# Binding along the edge of a pentapeptide repeat protein

A tryptophan, one place from the end of the chain, is the most distinctive residue of this site on a pentapeptide repeat-containing protein from Anaerotruncus colihominis. The loops leading up to it present regularly spaced leucines and stretches of exposed backbone. The binder is a helical miniprotein of 73 residues. All structures, and every gain or loss in binding, come from computation and have not been checked by experiment.

Target sequence: MNILDILDKHAAWLRGEPEGVKADLTGANLTGADLTGANLSGANLSKANLSGANLSGANLSGANLSKANLSGANLTGAHLSKADLSKADLSEANLSWA

Starting binder: SDEPMTAGEVAEAEKALRELLNYLYENPDPDDLKVLIEAILENLDRAKTVRKRQRLVQQFTGFAEEALEKLTQ

Predicted structure:
């Protein structure tokens, strides 16, 4: 899996560009990933393993995070309006709400 | 703060946390807060051991107190 390519195509999708592809990271292994400030608005992250990932400042508005493993993840300043966090694991996550 | 608590002490702390989360949930302003509170409550409901419950209550109480301070500023 090439996360940088997925994020590039997702950004193009958000801008309405013809080569854009909405991010589908269903069940992806993103353990410890550096996703600081990533724009993942509307992305499918259901069942993804994000344990220990750095999502500080990430845009997760409307993202599907159902059943994701977010244990130990850094969510400081992340944007989560309308996100689906049903059954996500938040143990030890840093949630500092802005 | 990493000292083991009894099951009774954890239950009392969890009750206090759930009351604070309910208060915050009924404040209508930020959508992000409601999303997080619902997820927090689900995590508490799924905890299987007293030690895991203790850690979650301590973690989430810190979040809830920070959120309360922000809303009353």
């Amino acid at each position: 899996m090439n996360i940088l390519d997925i994020l590039d195509k997702h950004a193009a999708w958000l801008r309405g560009e013809p080569e854009g592809v909405k991010a589908d990271l269903t069940g992806a292994n993103l353990t410890g990933a550096d996703l600081t400030g990533a724009n993942l608005s509307g992305a499918n992250l259901s069942k993804a393993n994000l344990s220990g990932a750095n999502l500080s400042g990430a845009n997760l508005s409307g993202a599907n995070l159902s059943k994701a493993n977010l244990s130990g993840a850094n969510l400081t300043g992340a944007h989560l309006s309308k996100a689906d966090l049903s059954k996500a694991d938040l143990s030890e996550a840093n949630l500092s709400w802005a | 703060s990493d000292e083991p608590m009894t099951a009774g002490e954890v239950a009392e702390a969890e009750k206090a946390l759930r009351e604070l989360l309910n208060y915050l949930y009924e404040n209508p302003d930020p959508d992000d807060l409601k999303v997080l509170i619902e997820a927090i409550l689900e995590n508490l409901d799924r905890a299987k051991t007293v030690r895991k419950r203790q850690r979650l209550v301590q973690q989430f109480t810190g979040f809830a107190e920070e959120a309360l301070e922000k809303l009353t500023q």

In the starting model, the binder's helix 2 runs along target residues Leu80 to Leu90, and helix 3 continues from there to the chain's end. Binder residues from both helices gather around the target's Trp97. Each round makes replacements in the current lead, the best binder so far, and is judged against it.

## Helix 2 and its neighbours

Round 1 tries Arg46Tyr, and the design ranks level with the current lead. The binder's arginine lies against target Lys87 and hydrogen bonds to the backbone of Ala88, whereas tyrosine only grazes Lys87. The arginine's contacts appear dispensable, though small gains elsewhere may offset their loss.

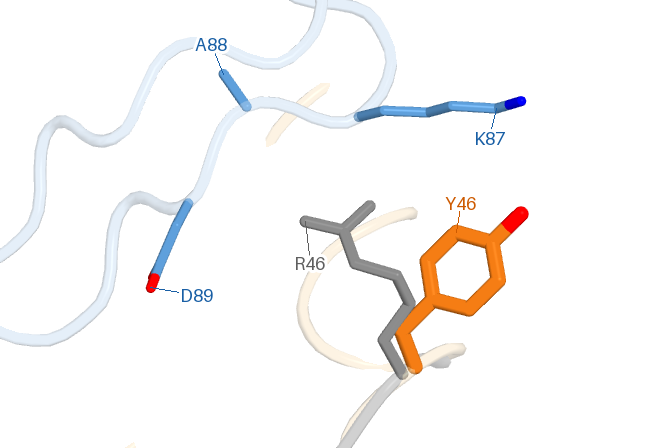
Arg46Tyr beside target Lys87, Ala88 and Asp89, with the old side chain gray, the new one orange and target residues blue. Each close-up shows one of several predicted models, with close polar atoms joined by dashes; the discussion ignores those that don't recur across predictions.

Glu26Asn, in round 2, leaves the ranking about where it was. Neither side chain at this helix 1 position keeps contact with the target, so the lost charge probably matters little.

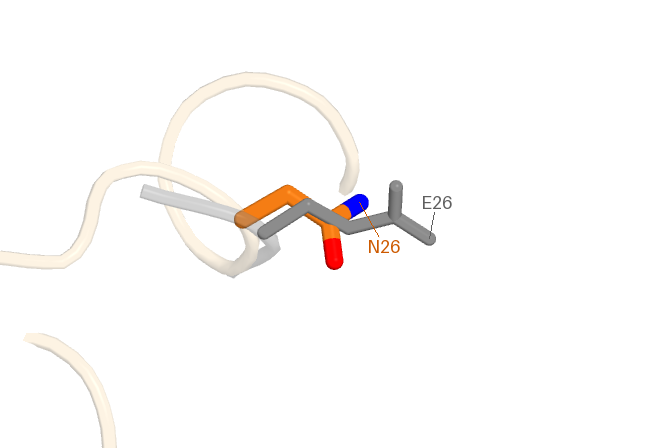
Glu26Asn, with no target residue near enough to draw.

Round 3 brings Asp31Glu, with no real change in rank. Aspartate, early in helix 2, brushes target Ser81. The longer glutamate also reaches Lys82, but apparently too lightly to form a useful charge pair.

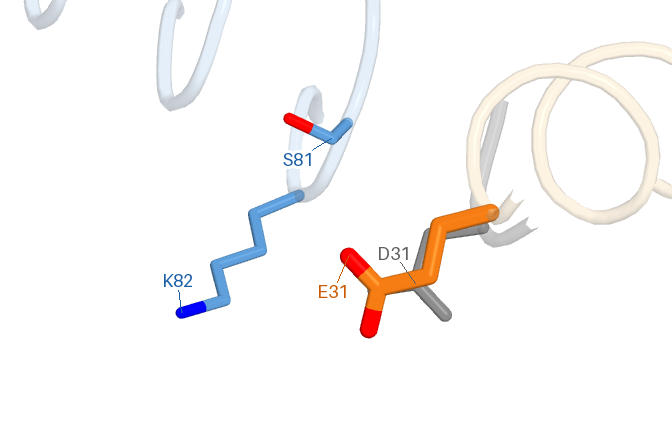
Asp31Glu near target Ser81 and Lys82.

## Facing the target backbone around Leu90

Round 4 combines Arg46Tyr with Phe60Tyr and ranks far lower. Tyr46 has no lasting target contact. On helix 3, Tyr60 rests on target Leu95 as phenylalanine does, but adds a hydrogen bond to the backbone of Leu90, while the binder's Gln59 loses its own bond there. Since Arg46Tyr alone is tolerated, the new hydroxyl may be displacing a better partner, although Phe60Tyr is not tested by itself.

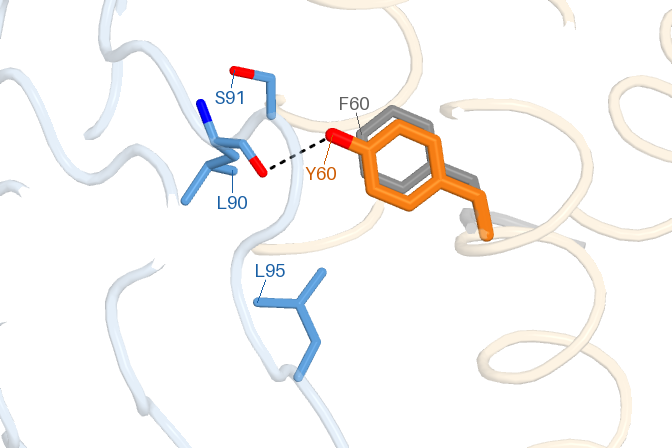
Phe60Tyr with target Leu90, Ser91 and Leu95.

With Asn43Lys in round 5, the design ranks much lower. Asparagine, on helix 2, hydrogen bonds to the target backbone at Ala88 and Leu90 and nestles against Leu90. The lysine variant cannot be placed reliably on the target. A short amide can both donate and accept hydrogen bonds, which a long, charged lysine probably cannot imitate here.

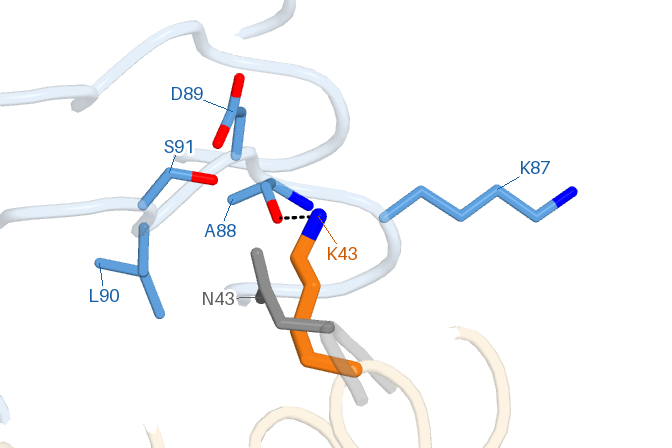
Asn43Lys beside the target stretch from Lys87 to Ser91.

## Along helix 3

Round 6 reverses a charge with Glu66Lys, and the rank holds roughly steady. Glutamate touches and hydrogen bonds to target Ser96, while lysine makes no persistent contact. That bond seems to contribute little.

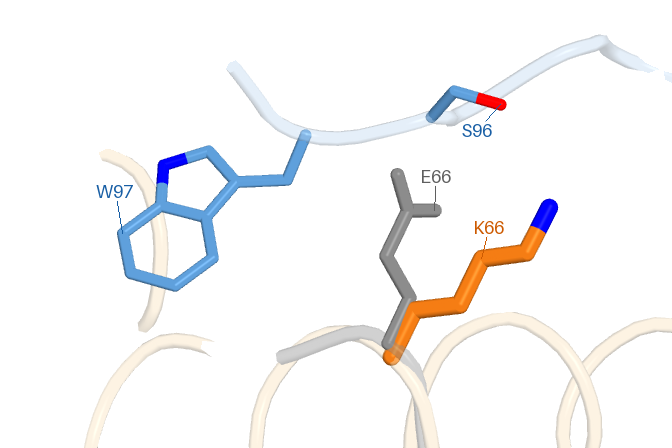
Glu66Lys near target Ser96 and Trp97.

Arg53Lys drops the design far down the ranking in round 7. The arginine has no regular contact with the target, yet the lysine variant yields no trustworthy binding arrangement. The contacts do not explain this.

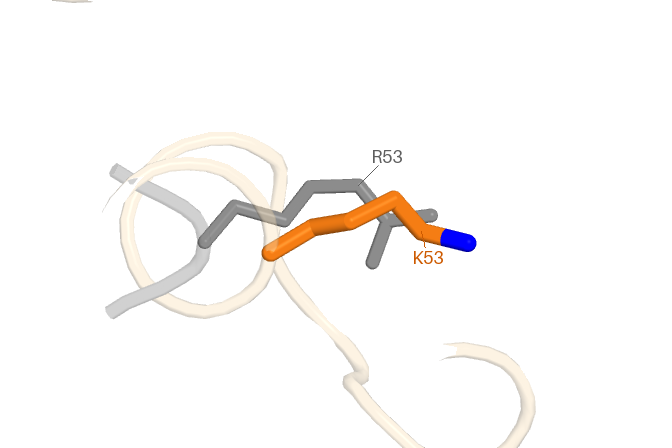
Arg53Lys, with no target residue within drawing range.

In round 8, Lys52Met also ranks far lower. Lysine only skims target Ser91, and with uncharged methionine the binder's placement becomes uncertain. So faint a contact hardly accounts for the size of the loss.

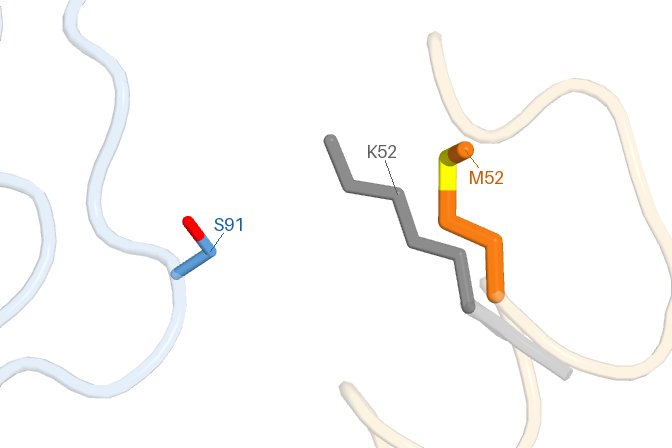
Lys52Met near target Ser91.

## The loop by Trp97 and the supporting helices

Round 9 makes Pro30Asn, which ranks higher and becomes the current lead. Proline, in the loop before helix 2, sits against target Trp97, while asparagine touches it only lightly. Elsewhere the binder's Val35 gains packing on Leu80 as Asp32 loses it, Glu42 meets Ser86, and Lys70 hydrogen bonds to the backbone of Trp97. Those last contacts also appear in round 1 without benefit. A more flexible loop may let helix 2 settle better, but the cause is uncertain.

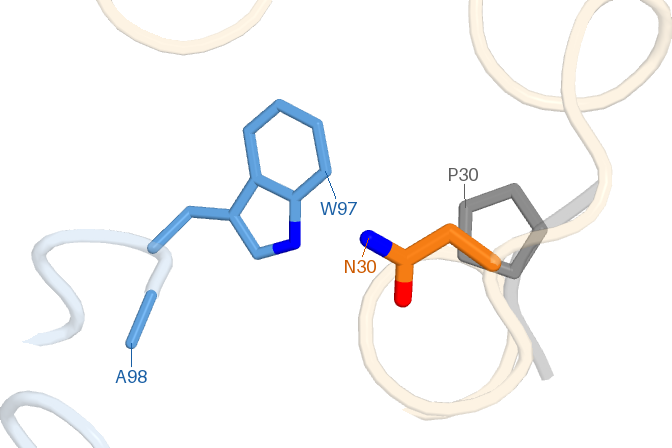
Pro30Asn beside target Trp97 and Ala98.

The design carrying Leu68Asp, in round 10, ranks far below the new lead. Neither residue engages the target. Aspartate is poor at forming helices and costly to bury, so it may disturb helix 3 or its packing within the binder.

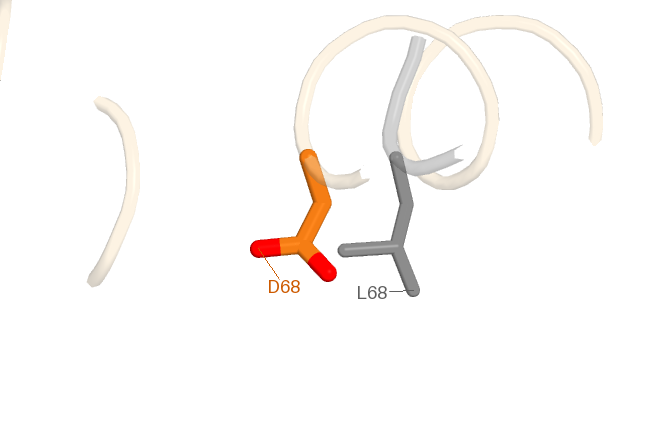
Leu68Asp, with no target residue close enough to show.

Round 11 repeats Glu26Asn, now alongside Asn30, and the rank is again essentially unchanged. The position still stays clear of the target.

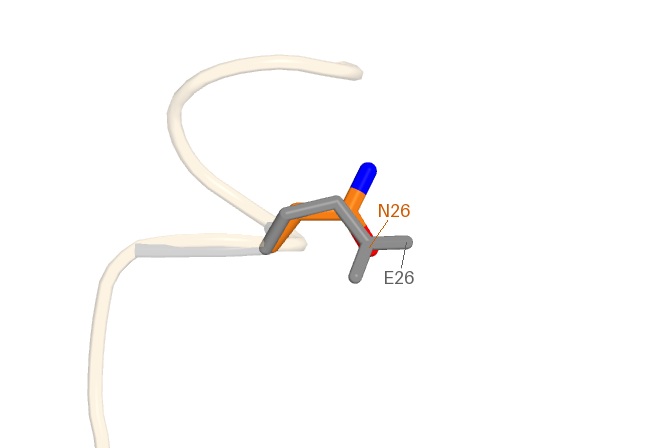
Glu26Asn, with no target residue in range.

## The leucine stripe and its borders

Val35Phe and Phe63Met together rank much lower in round 12. Valine fits against target Leu80 and Leu85, but the larger phenylalanine lies on Ser81 and Lys82 instead. Met63 retains the contacts of Phe63 with Leu95 and Trp97. The binder's Leu36 leaves Leu80 and, with Ile40, meets Trp97, while Phe60 loses Leu95 and Glu42 loses Ser86. This suggests that the helices shift off the target's leucines, though neither replacement can be blamed alone.

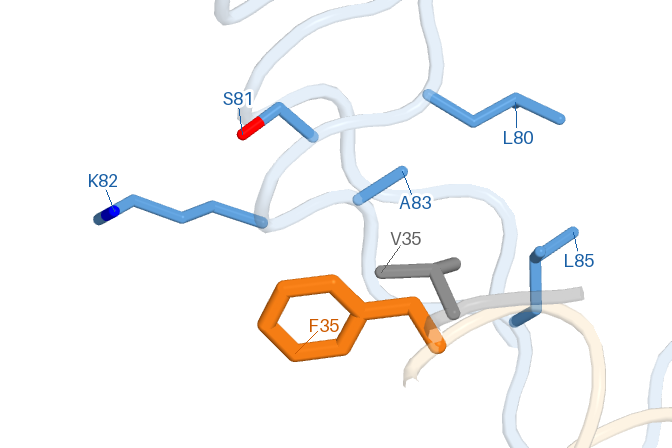
Val35Phe with target Leu80, Ser81, Lys82 and Leu85.

Round 13 returns to Glu66Lys, which ranks about even with the current lead. Here glutamate makes only glancing contact with target Ser96, so presumably little is lost when lysine lets go.

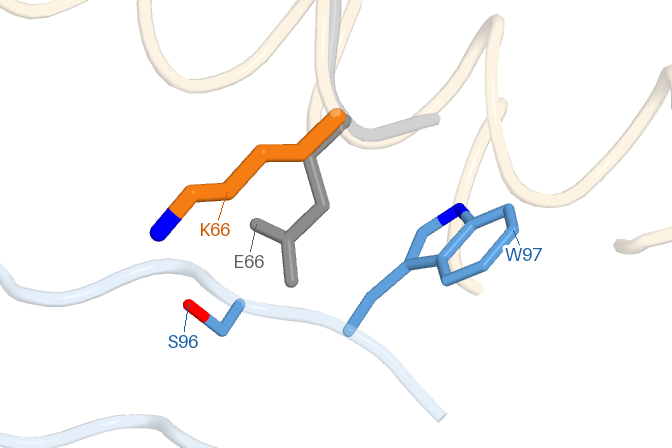
Glu66Lys next to target Ser96 and Trp97.

Asn43Tyr, in round 14, ranks far lower. Tyrosine hydrogen bonds to target Asp89 and lies across Asp89, Leu90 and Ser91, but gives up the asparagine's bonds to the backbone of Ala88 and Leu90. Taken with the lysine result, this suggests that a compact fit to the backbone matters more than broad contact.

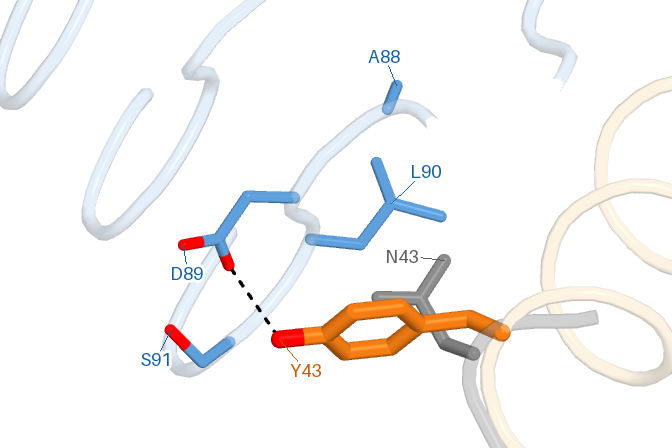
Asn43Tyr with target Ala88, Asp89, Leu90 and Ser91.

Round 15 pairs Pro28Phe with Glu42Asp; the design ranks higher and takes over as the current lead. Loop position 28 has no sustained target contact with either residue. On helix 2, the shorter Asp42 keeps the hydrogen bond to the backbone of target Lys87 but no longer leans on Ser86 and Lys87. A less mobile side chain might hold that bond more cheaply, or the loop might benefit from the change, and the two effects cannot be separated.

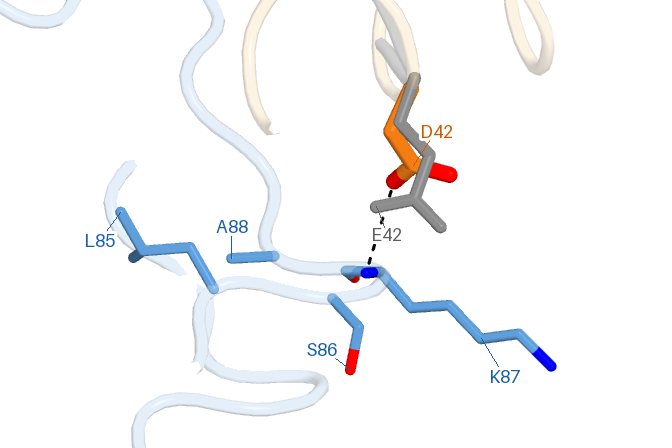
Glu42Asp beside target Leu85, Ser86, Lys87 and Ala88.

In round 16, Lys70Glu makes no appreciable difference to the rank and is not kept. The binder's lysine, on helix 3, lies against target Trp97 and hydrogen bonds to its backbone. Glutamate keeps only the packing, which suggests that neither the bond nor the positive charge is essential.

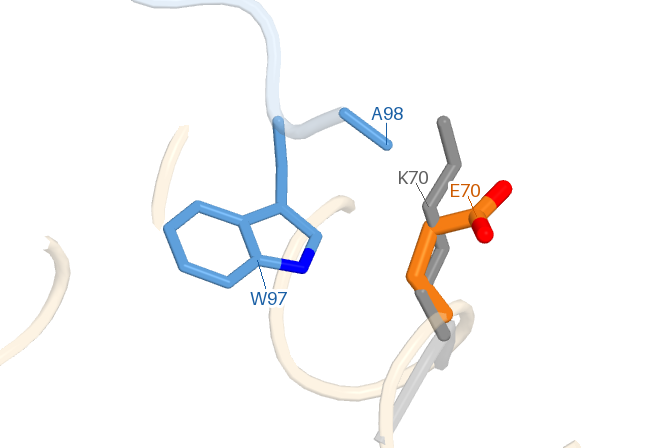
Lys70Glu beside target Trp97 and Ala98.

## The resulting binder

The best design is that of round 15, carrying Pro28Phe, Pro30Asn and Glu42Asp. It ranks far higher than the start in predicted binding, and its interface is modelled with confidence.

Final binder: SDEPMTAGEVAEAEKALRELLNYLYENFDNDDLKVLIEAILDNLDRAKTVRKRQRLVQQFTGFAEEALEKLTQ

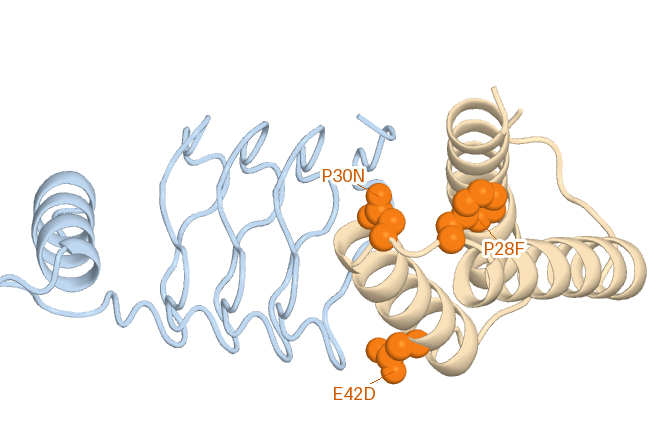
The whole final complex, with the target pale blue, the binder pale orange and side chains that differ from the start as orange spheres.

## What the target asks of a binder

The predictions favor a nonpolar face matched to the target's leucines and tryptophan. The binder's Val35, Leu36 and Ala39 cover Leu80 and Leu85, while Ile40, Phe60 and Phe63 cover Leu95. Leu33, Phe63 and Ala67 surround Trp97. Several of these are never varied, so their roles rest on the modelled structure.

Beside that face, the predictions favor polar side chains that bond to exposed target backbone: Asp32 at Leu80 and Ser81, Asp42 at Lys87, Asn43 at Ala88 and Leu90, and Gln59 at Leu90, Glu92 and Ala93. Asn43 has the clearest support, as both larger substitutes rank far lower. Asparagine is preferred to proline at binder position 30, while Phe28 and Asp42 are supported only as a pair. Positions 26, 31, 46, 66 and 70 tolerate the single replacements tried.

The predictions argue against bulk at binder position 43 and, less directly, against a hydroxyl on Phe60 or the pairing of Phe35 with Met63. They also favor keeping Lys52, Arg53 and Leu68, whose replacement is predicted to be costly even though they have little or no contact with the target.